# Fitting a helical minibinder to a Rieske domain-containing protein

A site built mostly from loops, with leucines and prolines scattered among charged groups, poses a chemical problem: a binder must cover the greasy side chains without stranding polar ones away from water. A 90-residue minibinder faced such a site on a Rieske domain-containing protein from Porphyromonas sp.

Target sequence: MRYFRGLALSLVALVGIFACDKEGHEQNTPLRSVWLNLPLQAQPYRALLEPTGAVTIVEPPTETSAIGYAGVLIVHGLLPNQFYAYDLSCPVENSPIIRIVGHDPLNVRCPKCQTKYDVLSGSGAVLSGSGRSPLRKYKAFYHEVERKLTISN

Starting binder: MSILKQFRRAVLIMKEGGLDPEEGKKALKNLLKKFEKTYPNPESLADVLAEEAEEMEEGEPTDLEGIREAMKAAIDDFEAEMKALEAASQ

In silico complex, binder last:
């Protein structure tokens, strides 16, 4: 009877290992707390009212706000009321002061290593350059009636 | 992925997302306006094109005006396709 119990535990562990099938391109941005509540009708957040709009937050707007490792990039995606949030840290540089910047309307770029990342589709994936790990994403929840965006991790 | 490829990917997302055709066209026109603001002249795009040279497909435009016209054509094709789908569903 003890052999069957030991065998069952081993199978569960093996299944868990195989279920984690992602490559070594996993998230490598340091984890820090994120908590933001943003009224989109107020400055500077009004850019987020329209698709493709974006804002960056590098200072907590309130005492209870948390902005992750290097700050937060917030993007209104291509479809109405789809919002994405990312840490501003370049995963290649992993520095709280080397922040991704807008390069053109479709992507952002690390000013040091020139790696480009997708931000409009919600992936945070590397588009070109030396990077391997994607941008760290945060949860974005849109309160449509209030026109308010909550960013958390 | 080149700028033009990224723009064409945005068009595909709009087609597949079930978006209202007028809202999709507006979003794509806004992207084109942002592109034109970011790259107002050929010199402003030169470094990007040099970086993208290895990722560009043969026959793709290699200058600002050609890329701009390809983006406009993609928006027109999006509009025509979405209108045809609406007509077919009548």
């Amino acid at each position: 009877m003890r052999y069957f119990r030991g065998l069952a535990l081993s199978l569960v562990a093996l299944v868990g290992i195989f279920a984690c099938d992602k490559e070594g391109h996993e998230q490598n941005t340091p984890l820090r707390s994120v908590w933001l509540n943003l009224p989109l009708q107020a400055q500077p957040y009004r850019a987020l009212l329209e698709p493709t709009g974006a804002v960056t937050i590098v200072e907590p707007p309130t005492e209870t706000s948390a902005i992750g490792y290097a700050g937060v990039l917030i993007v209104h995606g291509l479809l109405p009321n789809q919002f994405y949030a990312y840490d501003l840290s370049c995963p290649v540089e992993n520095s709280p002061i080397i922040r991704i910047v807008g390069h053109d309307p479709l992507n952002v770029r690390c000013p040091k290593c020139q790696t480009k990342y997708d931000v409009l589709s919600g992936s945070g994936a590397v588009l070109s350059g030396s990077g391997r790990s994607p941008l760290r994403k945060y949860k974005a929840f849109y309160h449509e009636v209030e026109r308010k965006l909550t960013i958390s991790n | 992925m080149s700028i033009l490829k990224q723009f064409r990917r945005a068009v595909l997302i709009m087609k597949e997302g079930g978006l209202d055709p007028e809202e999709g066209k507006k979003a794509l026109k806004n992207l084109l306006k942002k592109f034109e603001k970011t790259y107002p002249n050929p010199e402003s795009l030169a470094d990007v094109l040099a970086e993208e040279a290895e990722e560009m497909e043969e026959g793709e435009p290699t200058d600002l005006e050609g890329i701009r016209e390809a983006m406009k054509a993609a928006i027109d094709d999006f509009e025509a396709e979405m209108k045809a789908l609406e007509a077919a569903s009548q």

Every structure and change in binding described here was computed, not measured. Each trial began from the best design so far, and residues belong to the binder unless labelled as the target's.

## Around the target's leucines and prolines

Trial 1 made the substitution M14→A. Neither the starting design nor the variant emerged as the better predicted binder, so methionine stayed. Shortening this helix 1 side chain removed its packing on target L78. A10 also lost that leucine, but L31 reached it, perhaps compensating.

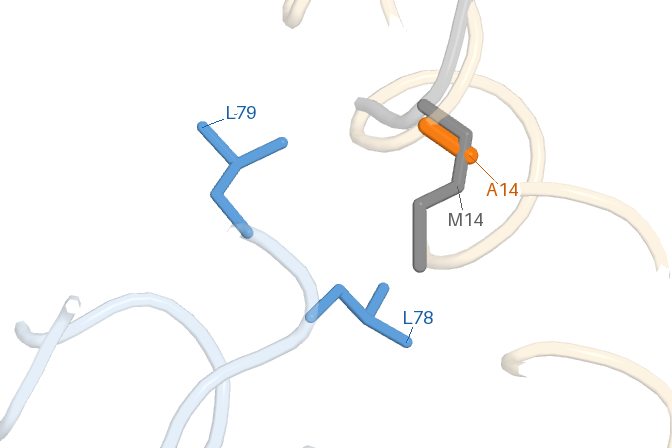
M14→A beside target L78 and L79, with the old side chain gray, the new one orange and target residues blue. Here and below, any dashes link polar atoms that lie close in one sampled model; some don't hold up in repeat predictions, and the text doesn't count them.

With F35→D applied in trial 2, predicted binding was greatly reduced. The helix 2 phenylalanine had rested against target P105, whereas the variant could not be placed reliably. A short, charged side chain was probably a poor replacement against proline's nonpolar ring.

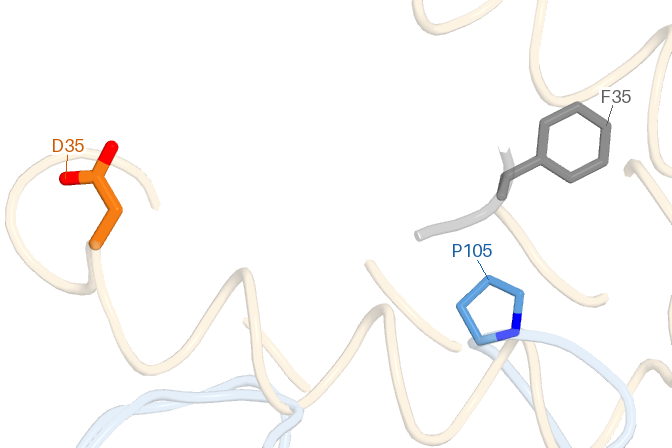
F35→D near target P105, with the variant laid onto the earlier pose.

With A10→S in place in trial 3, the target was predicted to be engaged better, and this became the best design so far. Serine, like alanine, lay against target L78. Elsewhere, M1 gained a backbone hydrogen bond to target K116 and I3 met target L106 and N107, while Q6, K34 and E51 each lost a polar interaction. The benefit may have come from this wider resettling.

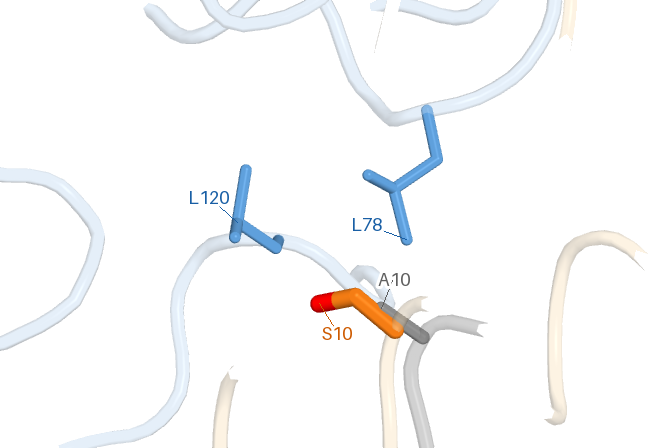
A10→S beside target L78 and L120.

## Helix 1 and the N-terminal loop

Trial 4 tested I3→L, and the best design so far remained the better predicted binder. Both isomers touched target L106 and N107, but E23 lost contact with target P80, and Y39 its hydrogen bond to target D104. Moving a branch point may have nudged distant parts of the interface.

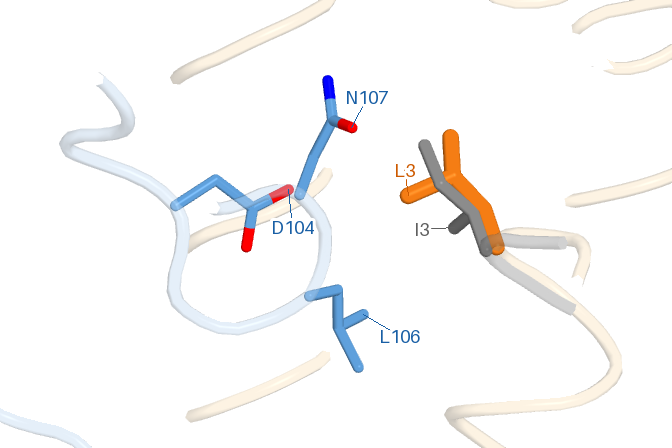
I3→L beside target D104, L106 and N107.

After S10→N in trial 5, binding was expected to fall sharply. Asparagine still met target L78, so the contacts did not explain the drop. Its larger amide may have been harder to accommodate than either alanine or serine.

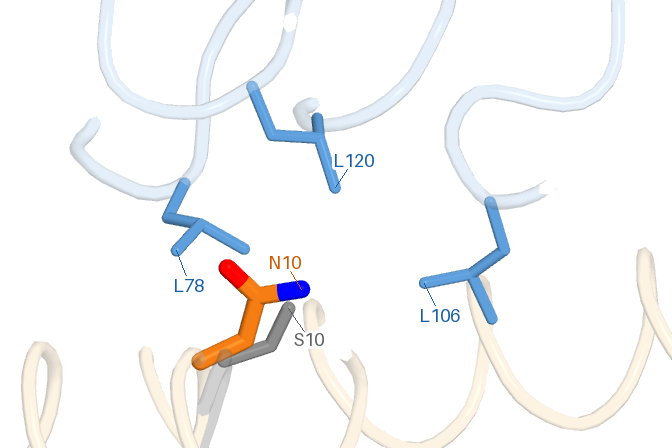
S10→N among target L78, L106 and L120.

With S2→G and Q6→S together in trial 6, modelled engagement was far worse. S2 had only grazed target K116, while Q6 had lain across target L106 and L127; the variant had no dependable binding arrangement. Glycine loosens a backbone and serine lacks glutamine's reach, but their effects could not be separated.

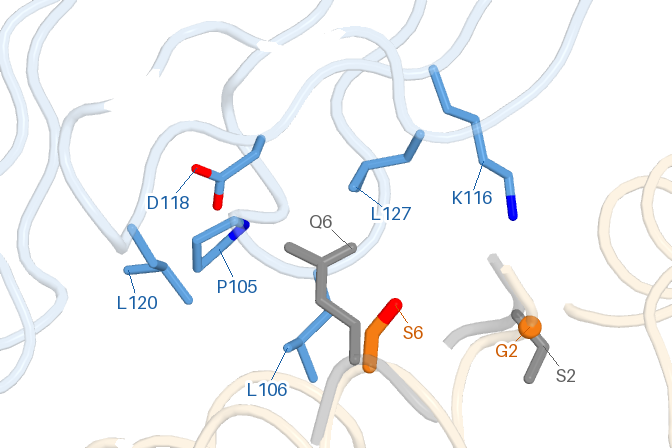
S2→G and Q6→S, overlaid on the earlier pose, near target L106, K116 and L127.

## The rim near target K116 and D118

Trial 7 introduced E55→R in helix 3. Of the two designs, the best so far was by far the better predicted binder. Glutamate had merely brushed target S128, yet the arginine variant could not be positioned with confidence. Charge acts beyond direct contact, so repulsion from nearby target K116 was a plausible cause.

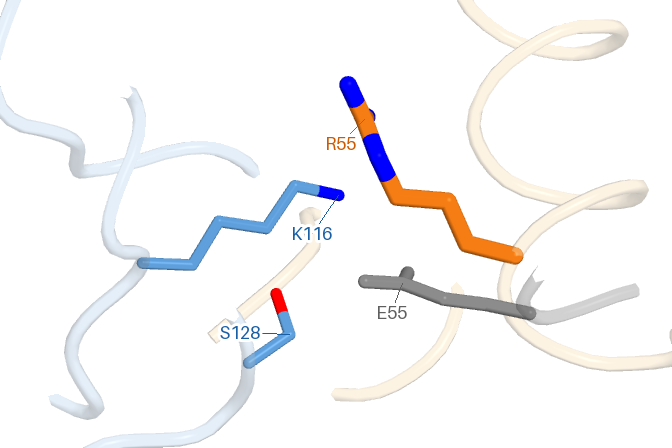
E55→R, overlaid on the earlier pose, near target K116 and S128.

With E55→K in trial 8, computed binding was again greatly reduced. The light contact with target S128 gave way to an uncertain placement of the whole binder. Two differently shaped cations had behaved alike, pointing toward charge as the cause.

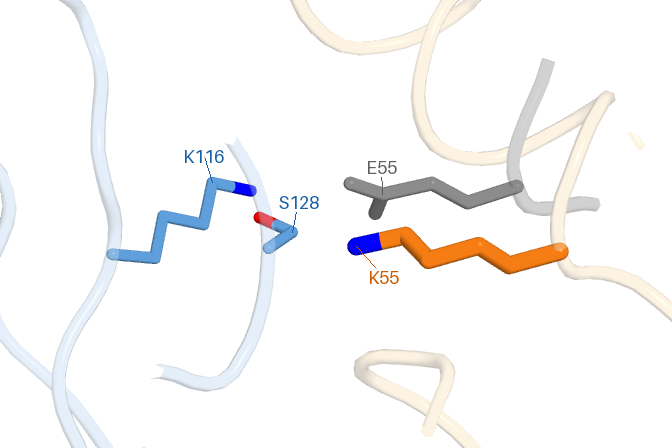
E55→K near target K116 and S128.

With M1→K in trial 9, the target was predicted to be engaged much less well. M1 had formed backbone hydrogen bonds with target K116 and L127 and nestled against that leucine; no convincing complex emerged with lysine. Since lysine offers the same backbone groups, the likelier problem was trading a nonpolar side chain for a positive one.

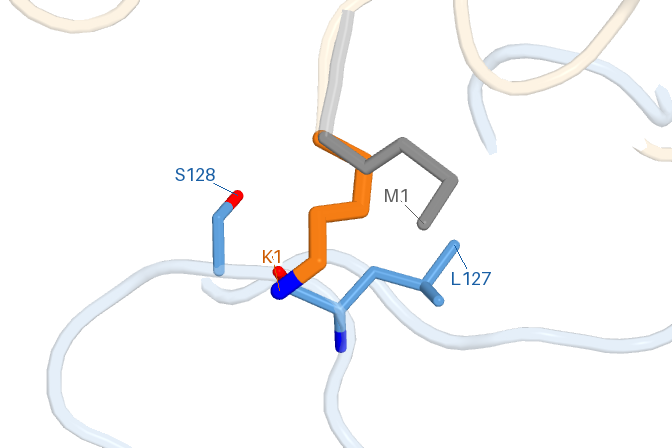
M1→K, overlaid on the earlier pose, beside target L127 and S128.

Trial 10 tested R9→A in helix 1, and the better predicted binder was still the best design so far. Arginine had made a salt bridge with target D118 and a hydrogen bond to target S121. Alanine could supply neither, which probably explained the decline, and it only skimmed target F18. E23 also left target P80.

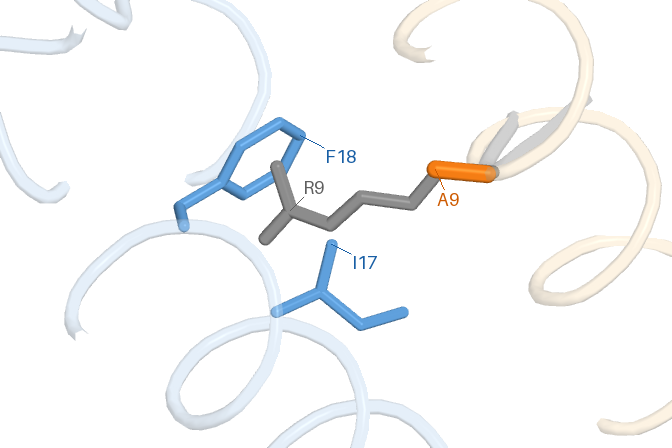
R9→A near target I17 and F18, with the old binder laid onto the new pose.

## Helix 2 against target P51 and T52

With A27→V applied in trial 11, predicted binding was enhanced, and valine was carried forward alongside S10. Alanine had scarcely reached target P51, T52 and L78, whereas valine settled onto the proline, apparently filling spare room. F7 gained packing on target L106, and Q6 and K34 regained hydrogen bonds to target N107 and T52, although M1, I3 and E23 gave up contacts.

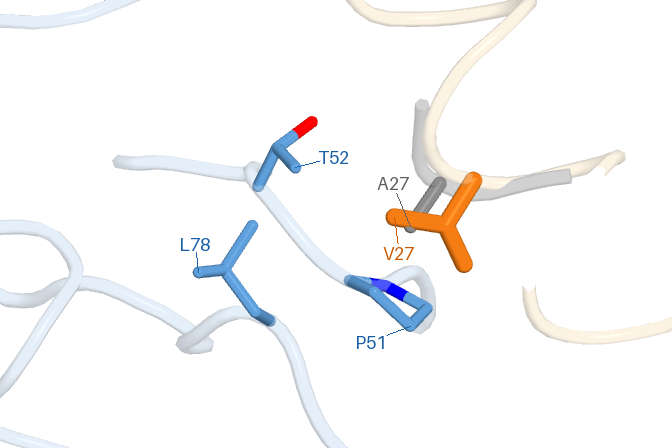
A27→V beside target P51, T52 and L78, with the old binder laid onto the new pose.

Trial 12 made L31→F, and the best design so far was much the better binder in the prediction. Leucine had contacted target T52 and L106; phenylalanine met target P105 and L106 instead. I3 lost target L106, R9 its salt bridge and Y39 its hydrogen bond, suggesting that the bulky ring disturbed the wider fit.

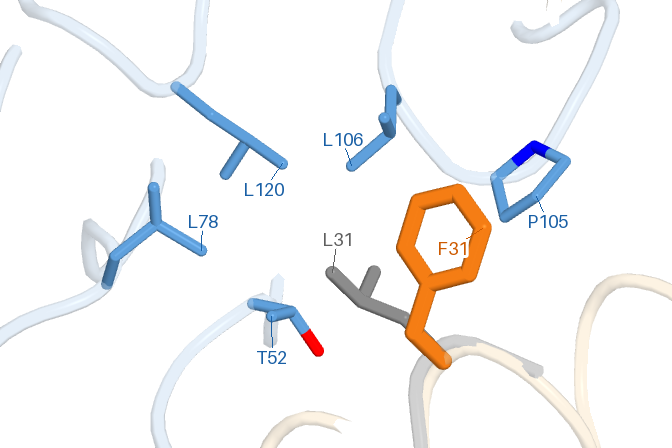
L31→F among target T52, L78, P105 and L106.

## Between the periphery and the hydrophobic centre

With E55→D in trial 13, the target was expected to be engaged about as well as before, and glutamate stayed. Aspartate gave up faint contacts with target L127 and S128 but preserved the negative charge. Taken with arginine and lysine, this suggested that charge mattered more here than reach.

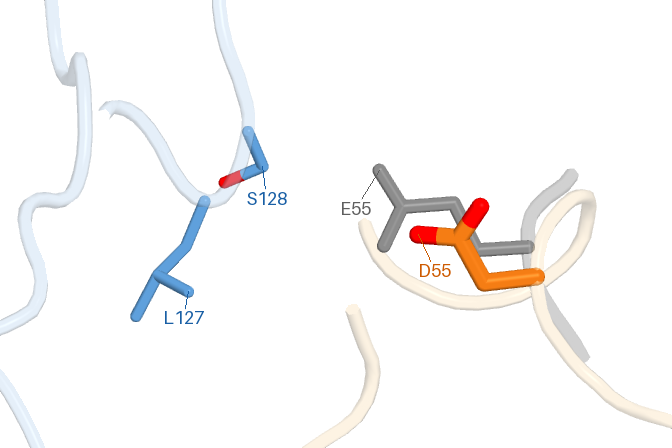
E55→D near target L127 and S128.

After F7→L in trial 14, modelled binding was reduced. Phenylalanine had pressed against target L106, which leucine hardly reached, and I3 lost its hold there too. The broad ring seemed to cover that surface more effectively.

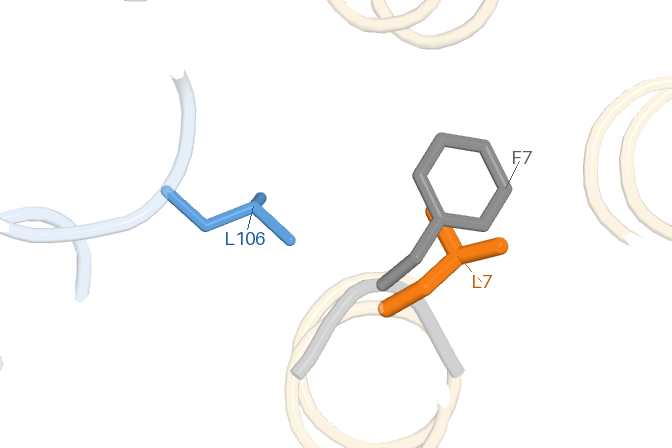
F7→L beside target L106.

Trial 15 combined M14→L with D20→S. The variant was the better predicted binder, and both substitutions were kept. Leucine preserved methionine's packing on target L78, while loop position 20 had no lasting target contact in either form. M1 regained its bond to target K116, and I3 and K34 added packing on target N107 and T52, while Q6, Y39 and E51 lost polar interactions. A less flexible side chain or an altered loop might have helped, but neither substitution was tested alone.

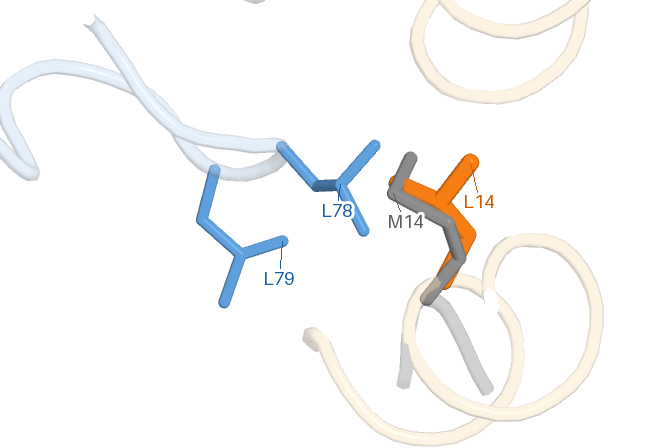
M14→L beside target L78 and L79.

With E69→A applied in trial 16, predicted binding was maintained, and the substitution was not adopted. Neither side chain at this helix 4 position made a persistent contact with the target, consistent with a place outside the interface.

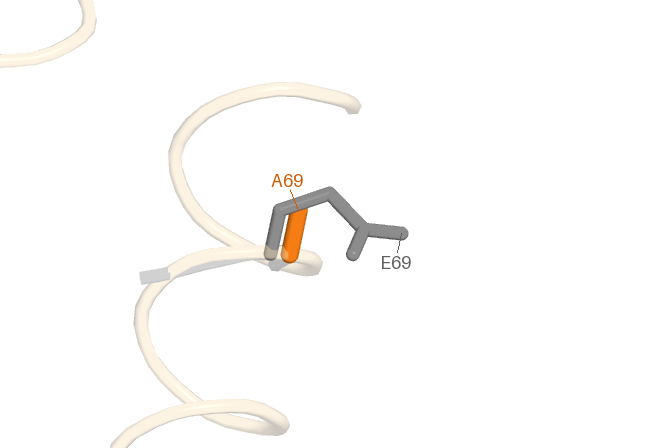
E69→A, with no target residue close enough to draw.

With L31→R and K34→L in place in trial 17, computed engagement was far worse. L31 had lain against target T52 and L106, while K34 had hydrogen-bonded to target T52 and leaned on target P105. The variant yielded no trustworthy arrangement. One substitution put charge into a largely nonpolar contact and the other removed a hydrogen-bond donor; either or both could have been responsible.

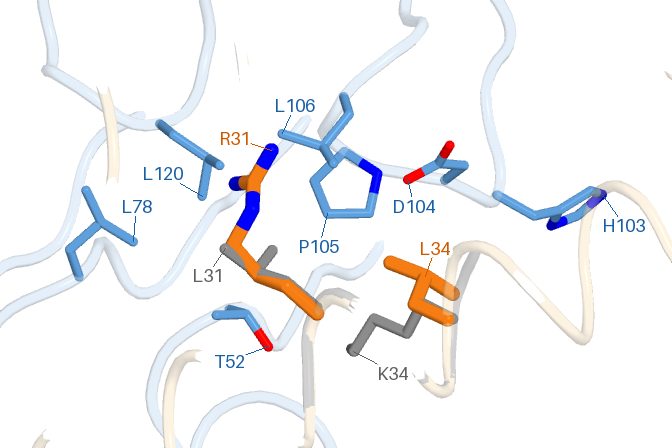
L31→R and K34→L, overlaid on the earlier pose, near target T52, P105 and L106.

## The interface as a whole

The overall best design came from trial 15 and carried A10→S, M14→L, D20→S and A27→V. It was predicted to bind far better than the start, with a confidently modelled interface.

Final binder: MSILKQFRRSVLILKEGGLSPEEGKKVLKNLLKKFEKTYPNPESLADVLAEEAEEMEEGEPTDLEGIREAMKAAIDDFEAEMKALEAASQ

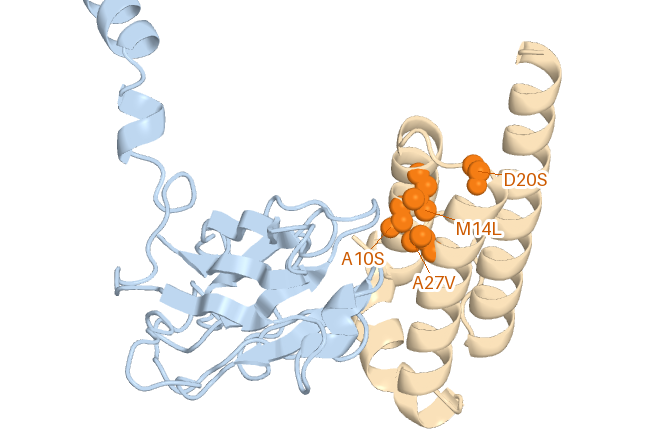
The final complex, with the target pale blue, the binder pale orange and side chains that differ from the start as orange spheres.

The predictions favored closely sized side chains over the target's leucines and prolines: a small serine at 10 with I13 and L14 around target L78, valine at 27 against target P51, and isoleucine at 3, phenylalanine at 7 and leucine at 31 around target L106. M1 and Q6 covered target L127. Polar partners framed this centre, with R9, K26 and E52 pairing with target D118, E50 and K116, and K34 donating hydrogen bonds to target T52. Position 55 did best with an acid of either length.

The predictions disfavored positive charge at 1 or 55, aspartate at 35, asparagine at 10 and loss of arginine at 9, as well as the paired substitutions at 2 and 6 and at 31 and 34. Even nonpolar swaps, such as leucine at 3 or 7 or phenylalanine at 31, weakened predicted binding, so this target appeared to want matching shape as well as matching chemistry.